# Designing a minibinder against a Bacillaceae stress protein

A methionine in a surface loop, next to a phenylalanine, was the most distinctive residue of the site on this Bacillaceae stress protein. Nearby lay a tyrosine-bearing helix and several lysines and arginines.

The target, possibly one domain of the protein: MFIVGALCLSIASLTACRSNNTKTPTESKQEKKETKVTVDSIMIEFKNVGLQVENQTNLPQKKFGNLRKEGKRIVVPTLGEDKGGRLFEITKKEDLEKVNKYYDKLGNSAPMFFSHTHAKGNFLLQMNGDMKDEEFAKYKDVMDKFIK

The starting 72-residue binder: ESDVEKEFEELLEKFLDKIDKFFDDKQKESFLEALNEAVFGDATTPEERLKRLKNFITDIEEDNPDIFKKKN

Here is the predicted structure of the unmutated complex.
């Protein structure tokens, strides 16, 4: 039954090179996206796998602007009104650790302030603690696969 | 003494009054420690401290709309 599916997967990766005709299949030749990971391209990848990242807005300068290259807030409606998270791009490792530590320390001070956090490469995702662990794991998986 | 420092103190006092009822004494100590690191940490100017305090308050209020929209 499904051993065959695994073998087809290997062959499918070959055909995924678009041996087919559909020329503009999925803009398979969008090299810019393949060579550069950004806050925006991560958000697109979240949406591509069906995860919510609504109302993306640039973070204001007071939200760690002196430490980060970029940052956006998102809303995840299934958590409730106006609940969601923030995705940061931070190029210095020590600065990324500062921001990560800020959310961890806040979350340890009172349970209602808990945040899920995940760092990969130059990116840090912070998500409202009301998100279930298994749902947050989906966001982590996208980051782990998409960010080098 | 300055306008910035006065705004800081008023904002901090108002915020702590708003959330005090959600903490017991142990949690309050832990929370004040987190606030102190977030706001004062390595900040050396009153303007930076005010900015950090506003950021800290905004984070908490944005992430807890159920609490800050309803009175407990």
């Amino acid at each position: 039954m499904f051993i065959v599916g695994a073998l087809c997967l290997s062959i499918a990766s070959l055909t995924a090179c678009r041996s087919n005709n559909t020329k503009t299949p999925t803009e398979s030749k969008q090299e810019k996206k393949e060579t550069k990971v950004t806050v925006d391209s991560i958000m697109i990848e979240f949406k591509n796998v069906g995860l919510q990242v609504e109302n993306q807005t640039n973070l204001p300068q007071k939200k760690f602007g002196n430490l980060r290259k970029e940052g956006k807030r998102i809303v995840v409606p299934t958590l409730g009104e106006d609940k969601g998270g923030r995705l940061f791009e931070i190029t210095k490792k020590e600065d990324l650790e500062k921001v990560n530590k800020y959310y961890d320390k806040l979350g340890n001070s009172a349970p209602m302030f808990f945040s899920h956090t995940h760092a990969k490469g130059n990116f840090l995702l912070q998500m409202n603690g009301d998100m279930k662990d298994e749902e947050f794991a989906k966001y982590k998986d996208v980051m782990d696969k998409f960010i080098k | 003494e300055s306008d910035v420092e006065k705004e800081f103190e008023e904002l901090l006092e108002k915020f702590l009054d708003k959330i005090d009822k959600f903490f017991d004494d142990k949690q309050k100590e832990s929370f004040l420690e987190a606030l102190n690191e977030a706001v004062f940490g390595d900040a050396t100017t009153p303007e930076e401290r005010l900015k950090r305090l506003k950021n800290f308050i905004t984070d908490i209020e944005e992430d807890n709309p159920d609490i800050f929209k309803k009175k407990n």

All structures and binding effects here were computed, so they are plausible estimates rather than measurements. Edits always refer to the binder, and each trial was compared with the working design, the best so far.

## Trial 1: p.Asp59Glu + p.Ile67Val

Asp59, in the binder's third helix, formed salt bridges with target Lys63 and Arg86 and a hydrogen bond with Tyr102. Loop residue Ile67 lay against target Met112.

The variant outperformed the start in silico and became the working design. Glu59 kept the links to target Arg86 and Tyr102, traded the Lys63 salt bridge for packing, and added a hydrogen bond to Tyr103. Its longer reach probably helped, although Val67, still on Met112, may have contributed.

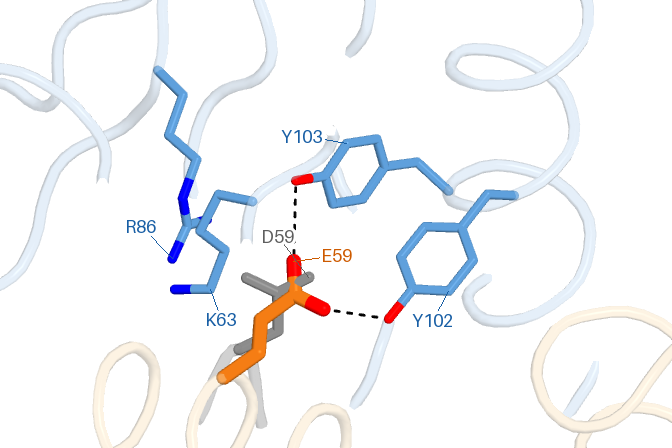
The p.Asp59Glu edit beside target Lys63, Arg86, Tyr102 and Tyr103, with the old side chain gray, the new one orange and target residues blue. Only one of the repeated predictions is pictured each time, with dashes for its possible hydrogen bonds; the text follows the consensus of the predictions, so the two can differ.

## Trial 2: p.Phe23His + p.Ala34Gly

Loop residue Phe23 rested on target Ala110 and Phe113, while Ala34, in the second helix, grazed target Lys105 and Ser109.

Predicted binding was weaker, and the edits were dropped. Neither replacement held a contact, and binder Phe22 left target Met112. Lost nonpolar surface was a likely cause, perhaps compounded by glycine loosening the helix.

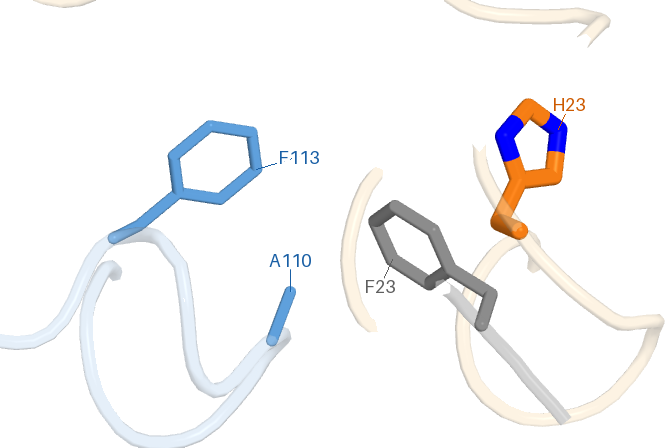
The p.Phe23His edit near target Ala110 and Phe113.

## Trial 3: p.Gln27Asn + p.Asn55Ser + p.Glu59Gln + p.Glu62Arg

Binder Gln27 brushed target Ser109 and Pro111, and Asn55 touched target Lys62. Binder Glu59 and Glu62 both paired with target Arg86.

The set was rejected as a large predicted loss. No reliable binding arrangement emerged. Neutralizing one acid and reversing another plausibly left the binder repelled by this basic patch.

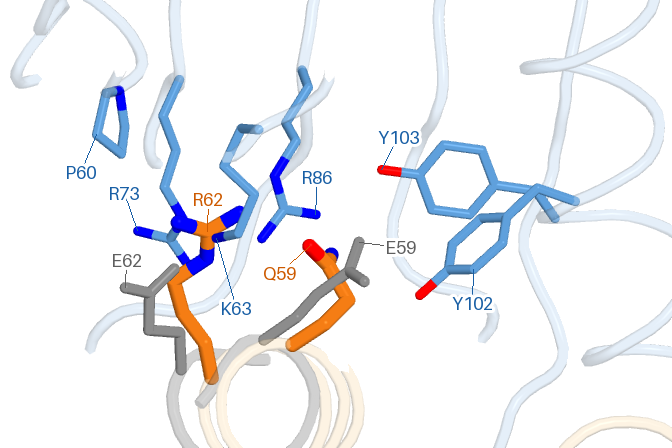
The p.Glu59Gln and p.Glu62Arg edits, overlaid on the earlier pose, near target Lys63, Arg73, Arg86, Tyr102 and Tyr103.

## Trial 4: p.Lys21Pro + p.Phe23Ile + p.Ala34Val + p.Asn55Val

Binder Lys21 had no lasting contact. Phe23 sat on target Ala110 and Phe113, Ala34 skimmed target Lys105 and Ser109, and Asn55 met target Lys62.

By the model, this variant was far more likely to bind, and it became the working design. Val34 nestled against target Tyr102, Lys105 and Leu106, Val55 against Lys62 and Lys63, and Ile23 against Met112. Pro21 made no contact. Branched nonpolar side chains probably filled space better, including along the lysines' hydrocarbon stems, but no single edit could be credited.

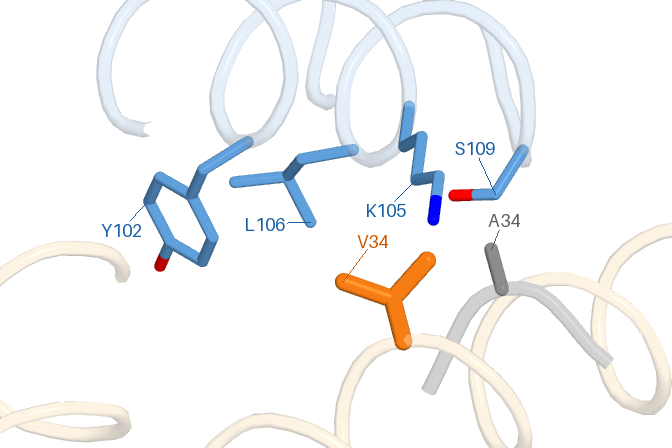
The p.Ala34Val edit among target Tyr102, Lys105, Leu106 and Ser109.

## Trial 5: p.Ser30Ile + p.Glu37Phe

In the binder's second helix, Ser30 touched target Ser109 and Glu37 paired with target Lys105.

Predicted binding was much weaker, so neither edit stayed. Ile30 still met target Ser109, Phe37 found no partner, and binder Ile19 lost target Phe113. Crowding at position 30 may have added to the loss of the salt bridge.

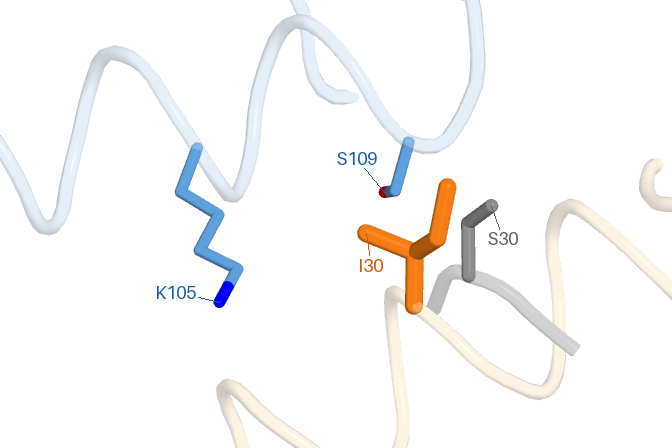
The p.Ser30Ile edit near target Lys105 and Ser109.

## Trial 6: p.Phe31Val + p.Glu62Ser + p.Asn64Glu + p.Val67Thr

Binder Phe31 contacted target Leu106 and Phe113, and Glu62 bridged target Arg73 and Arg86. Binder Asn64 and Val67 both touched target Met112.

The combination underperformed badly in silico and was discarded. Val31 kept target Phe113 but exchanged Leu106 for Ser109. Ser62 lost the salt bridges, and Glu64 and Thr67 scarcely reached Met112. Charge pairing and nonpolar packing probably both suffered.

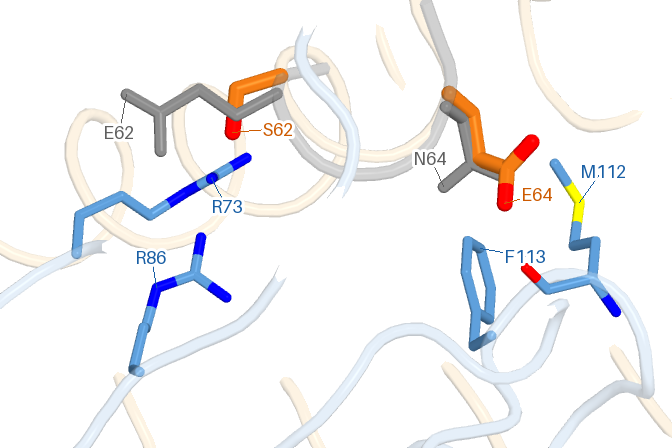
The p.Glu62Ser and p.Asn64Glu edits with target Arg73, Arg86, Met112 and Phe113.

## Trial 7: p.Gly41Val + p.Glu48Asp

Neither Gly41, in a binder loop, nor Glu48, in the third helix, held a target contact.

The pair gave a predicted gain and entered the working design. Asp48 formed a salt bridge with target Lys62, suggesting that the shorter acid placed its charge better. Val41 made no contact, though an indirect effect remained possible.

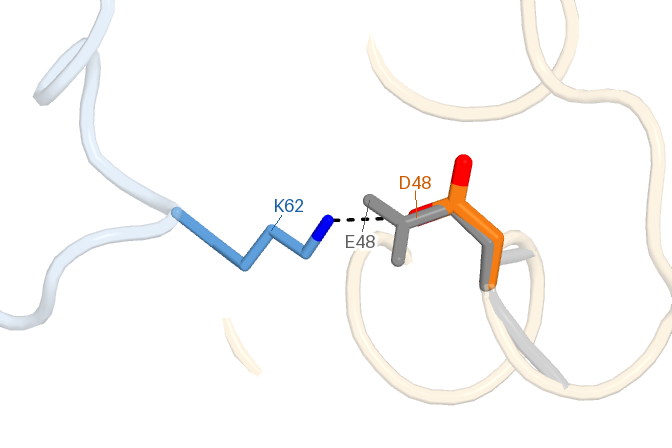
The p.Glu48Asp edit near target Lys62, with the old binder overlaid on the new pose.

## Trial 8: p.Phe22Tyr + p.Ile23Gln

Binder Phe22 and Ile23 both leaned on target Met112.

These edits were expected to hurt and were left behind. Tyr22 stayed on target Met112, whereas Gln23 instead hydrogen-bonded to the backbone of target Ser109. That bond perhaps failed to repay the lost packing.

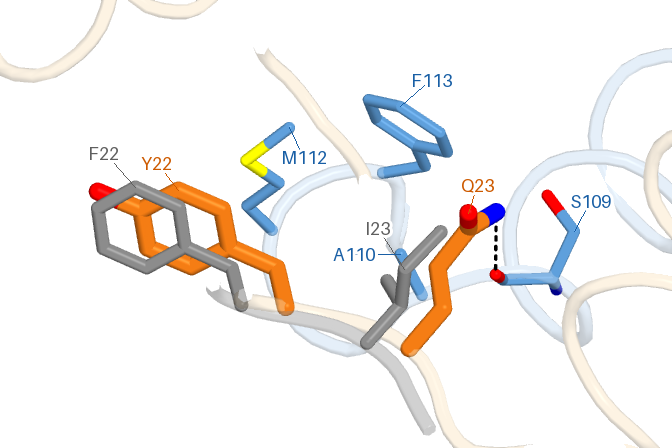
The p.Phe22Tyr and p.Ile23Gln edits beside target Ser109, Ala110, Met112 and Phe113.

## Trial 9: p.Phe40Asn + p.Val55Ile

Binder Phe40 had no steady partner, and Val55 lay against target Pro60, Lys62 and Lys63.

Predicted binding hardly changed, and the working design stood. Asn40 made no contact, while Ile55 kept both lysines but not the proline. Position 55 apparently tolerated a slightly larger branched side chain.

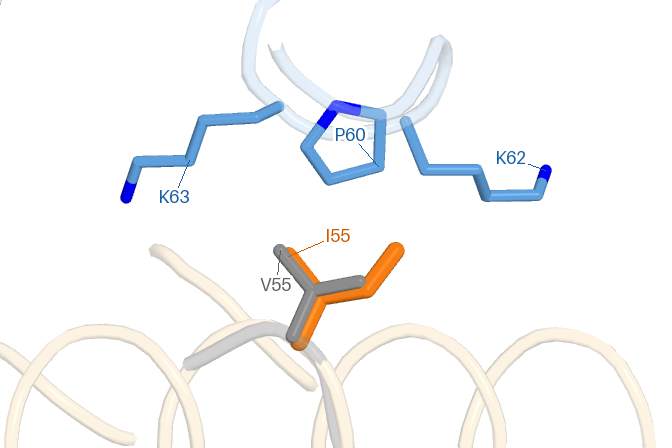
The p.Val55Ile edit beside target Pro60, Lys62 and Lys63.

## Trial 10: p.Leu35Ala + p.Glu37Phe

Binder Leu35 held no target contact, whereas Glu37 paired with target Lys105.

The model rated this variant less likely to bind, and it was set aside. Phe37 traded the salt bridge for packing on target Phe64 and Tyr102. Ala35 touched no target residue, but may have weakened the binder's own packing.

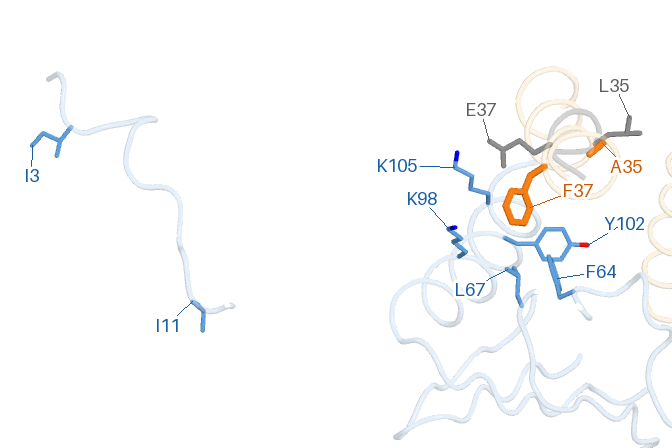
The p.Leu35Ala and p.Glu37Phe edits, with target residues including Phe64, Tyr102 and Lys105.

## Trial 11: p.Glu37Asp + p.Ile60Val

Binder Glu37 paired with target Lys105, and Ile60, in the third helix, touched target Phe113.

A large predicted loss ruled out the pair. Both shorter side chains kept their partners, although binder Asp48 lost target Lys62. The contacts did not readily explain so large a drop.

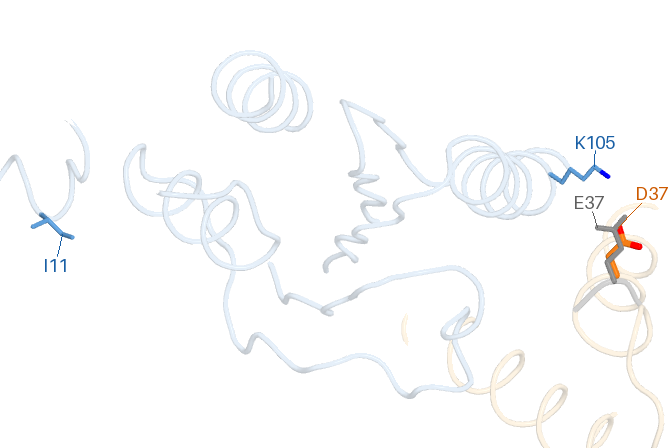
The p.Glu37Asp edit with target Ile11 and Lys105.

## Trial 12: p.Phe22Tyr + p.Glu37Phe

Binder Phe22 rested on target Met112, and Glu37 was salt-bridged to target Lys105.

The variant performed about equally in silico and was not adopted. Tyr22 retained target Met112, and Phe37 lay on target Tyr102. The salt bridge therefore seemed replaceable here, which cast more suspicion on the edits at positions 30, 23 and 35 in trials 5, 8 and 10.

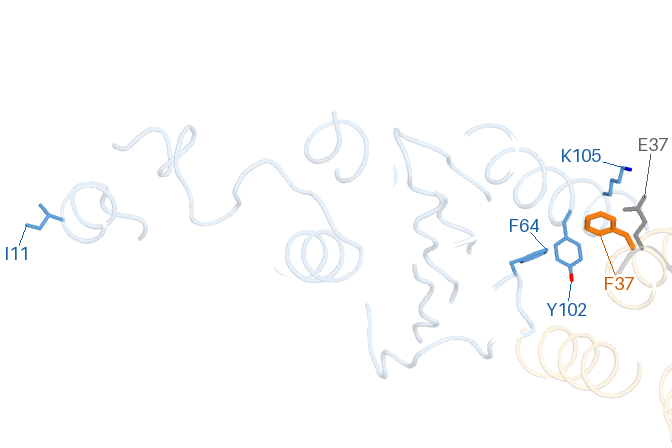
The p.Glu37Phe edit near target Ile11, Phe64, Tyr102 and Lys105.

## Trial 13: p.Lys28Arg + p.Arg52Asn

Binder Lys28 had no lasting contact, and Arg52 sat near the like-charged target Lys62.

There was no clear predicted change, so the working design remained. Arg28 made no contact, while Asn52 hydrogen-bonded to target Lys62. The apparent repulsion had probably cost little.

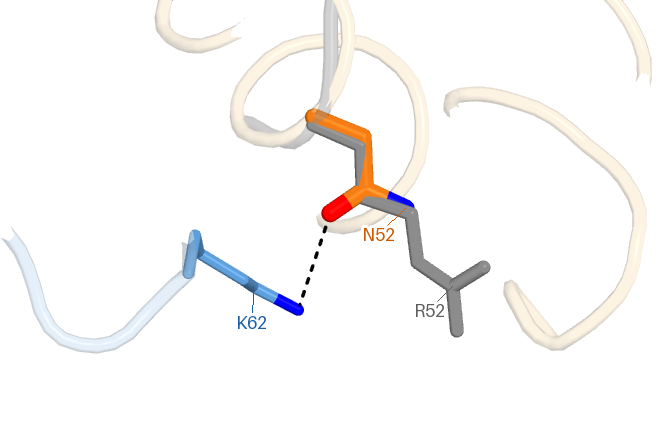
The p.Arg52Asn edit beside target Lys62.

## Trial 14: p.Gln27Leu + p.Leu35Arg

In the second helix, binder Gln27 touched target Ser109 and Ala110, while Leu35 had no target partner.

This pair underperformed in silico and was dropped. Leu27 kept only Ser109, Arg35 made no contact, and binder Glu59 lost its hydrogen bond to target Tyr102. As in trial 10, replacing Leu35 may have disturbed the binder's fold.

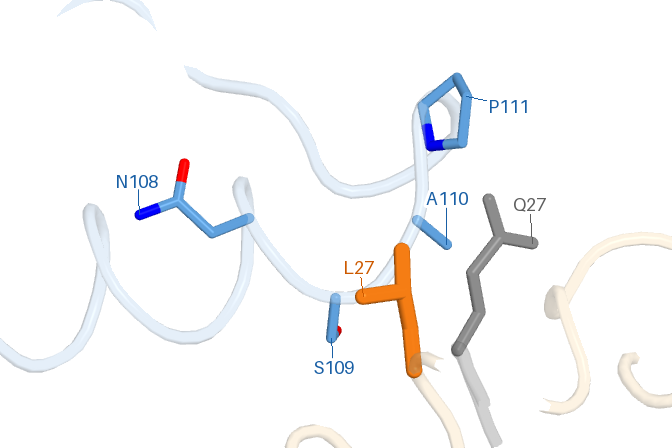
The p.Gln27Leu edit near target Asn108, Ser109, Ala110 and Pro111.

## Trial 15: p.Ile23Gln + p.Phe40Asn + p.Asp48Glu + p.Lys69Ala

Binder Ile23 contacted target Met112, and Asp48 paired with target Lys62. Binder Phe40 and Lys69 had no steady partners.

The set was expected to hurt considerably and was rejected. Gln23 again turned to the target Ser109 backbone, and the other replacements made no contact. Losing both the methionine packing and the salt bridge was the likeliest explanation.

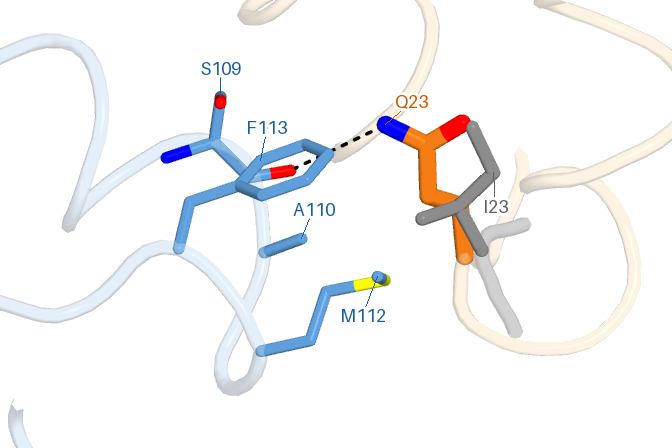
The p.Ile23Gln edit near target Ser109, Ala110, Met112 and Phe113.

## Trial 16: p.Glu9Arg + p.Ile19Thr

In the binder's first helix, Glu9 held no contact and Ile19 touched target Met112.

The outcome was a predicted loss, and the edits were discarded. Arg9 found no partner, while Thr19 only grazed target Met112 and Phe113. A smaller, more polar side chain presumably covered this greasy patch less well.

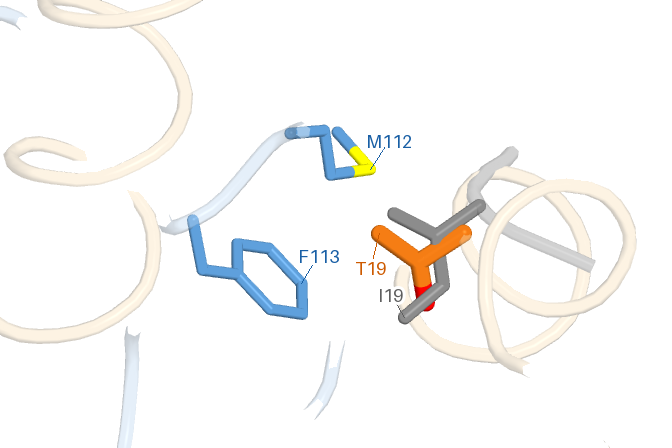
The p.Ile19Thr edit beside target Met112 and Phe113.

## Trial 17: p.Gln27Ile + p.Val55Trp

Binder Gln27 met target Ser109 and Ala110, and Val55 met target Pro60, Lys62 and Lys63.

Predicted binding weakened sharply, so neither edit was kept. Ile27 retained only Ala110. Trp55 kept valine's partners, but binder Asp48 lost target Lys62 and Ile19 lost target Met112. The bulky ring may have pushed neighboring contacts apart.

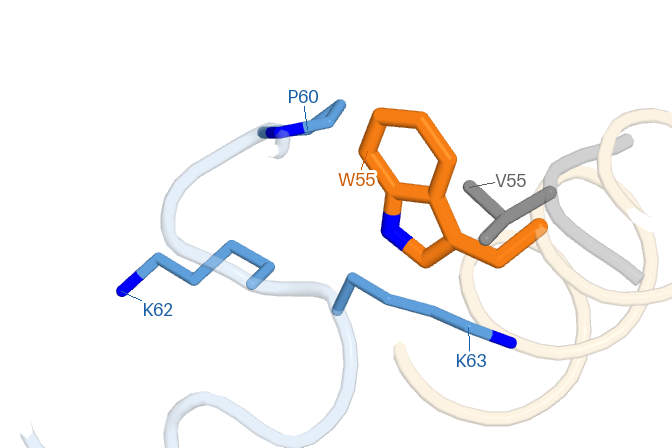
The p.Val55Trp edit against target Pro60, Lys62 and Lys63.

## Trial 18: p.Val34Arg + p.Ile60Trp + p.Glu62Gln + p.Asp66Glu

Binder Val34 sat against target Tyr102, Lys105 and Leu106, and Ile60 against target Phe113. Binder Glu62 bridged target Arg73 and Arg86, while Asp66 skimmed target Lys83.

By the model, the variant was far less likely to bind, and it was abandoned. No dependable complex was predicted. Crowding at positions 34 and 60 and the missing charge at 62 were all plausible causes.

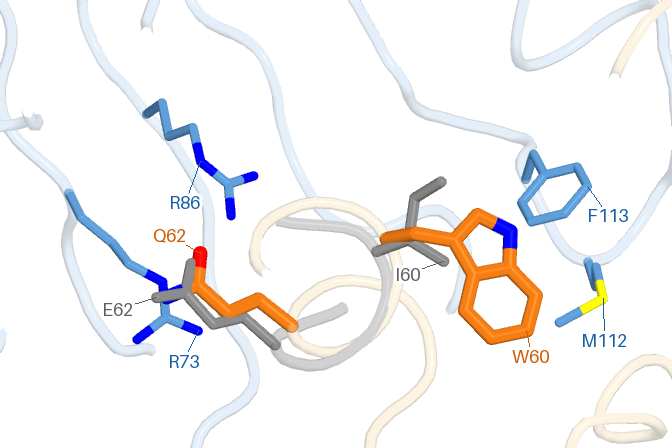
The p.Ile60Trp and p.Glu62Gln edits, overlaid on the earlier pose, with target Arg73, Arg86, Met112 and Phe113.

## Trial 19: p.Phe31Ala + p.Glu37Gln + p.Ala38Gly + p.Phe56Leu

Binder Phe31 covered target Leu106 and Phe113, and Glu37 paired with target Lys105. Binder Phe56 leaned on target Tyr102, which Ala38 just brushed.

The edits brought a large predicted loss and were not retained. The binder shifted, leaving Ala31 and Gln37 with glancing contacts, Gly38 with none and Leu56 on target Leu106. Removing two aromatic rings probably hollowed out the interface.

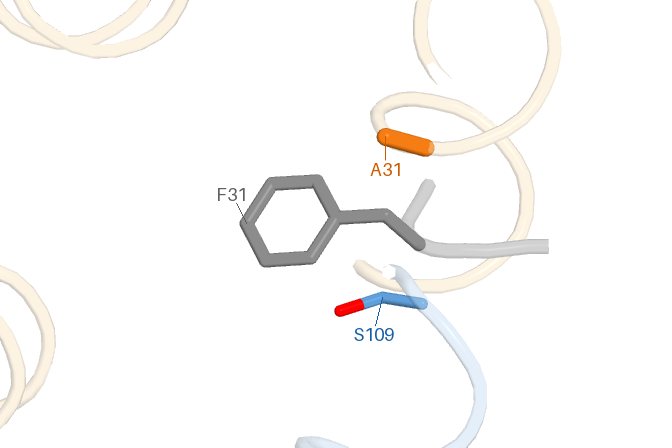
The p.Phe31Ala edit near target Ser109, with the old binder overlaid on the new pose.

## The final design

The best design came from trial 7 and also carried the edits of trials 1 and 4. It far outperformed the start in silico, with a confidently modelled interface.

Its sequence: ESDVEKEFEELLEKFLDKIDPFIDDKQKESFLEVLNEAVFVDATTPEDRLKRLKVFITEIEEDNPDVFKKKN

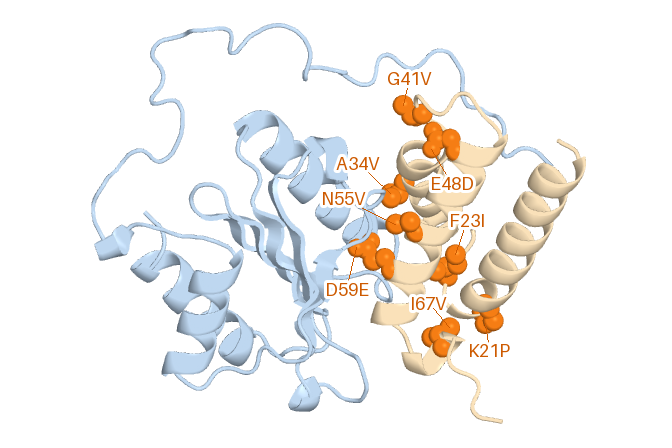
The final complex, with the target pale blue, the binder pale orange and side chains differing from the start as orange spheres.

## What this target wanted

Because edits came in groups, individual preferences remained inferences. The predictions favored nonpolar cover for target Met112 and Phe113, supplied by binder Ile19, Phe22, Ile23, Phe31, Ile60 and Val67. Against the target helix bearing Tyr102 and Leu106, they favored a compact Val34 alongside aromatic Phe31 and Phe56.

The basic patch called for well-placed acids. Binder Asp48 faced target Lys62, Glu59 reached target Lys63, Arg86, Tyr102 and Tyr103, and Glu62 bridged target Arg73 and Arg86. Binder Asp63 also paired with Arg86. Valine or isoleucine suited position 55, while the acid at 37 seemed negotiable.

The predictions argued against polar replacements at binder positions 19 and 23, shrinking Phe31, adding bulk at 30, placing very large side chains at 34, 55 or 60, and removing the acids facing the target's arginines. They also favored keeping binder Leu35, even though it made no steady contact with the target.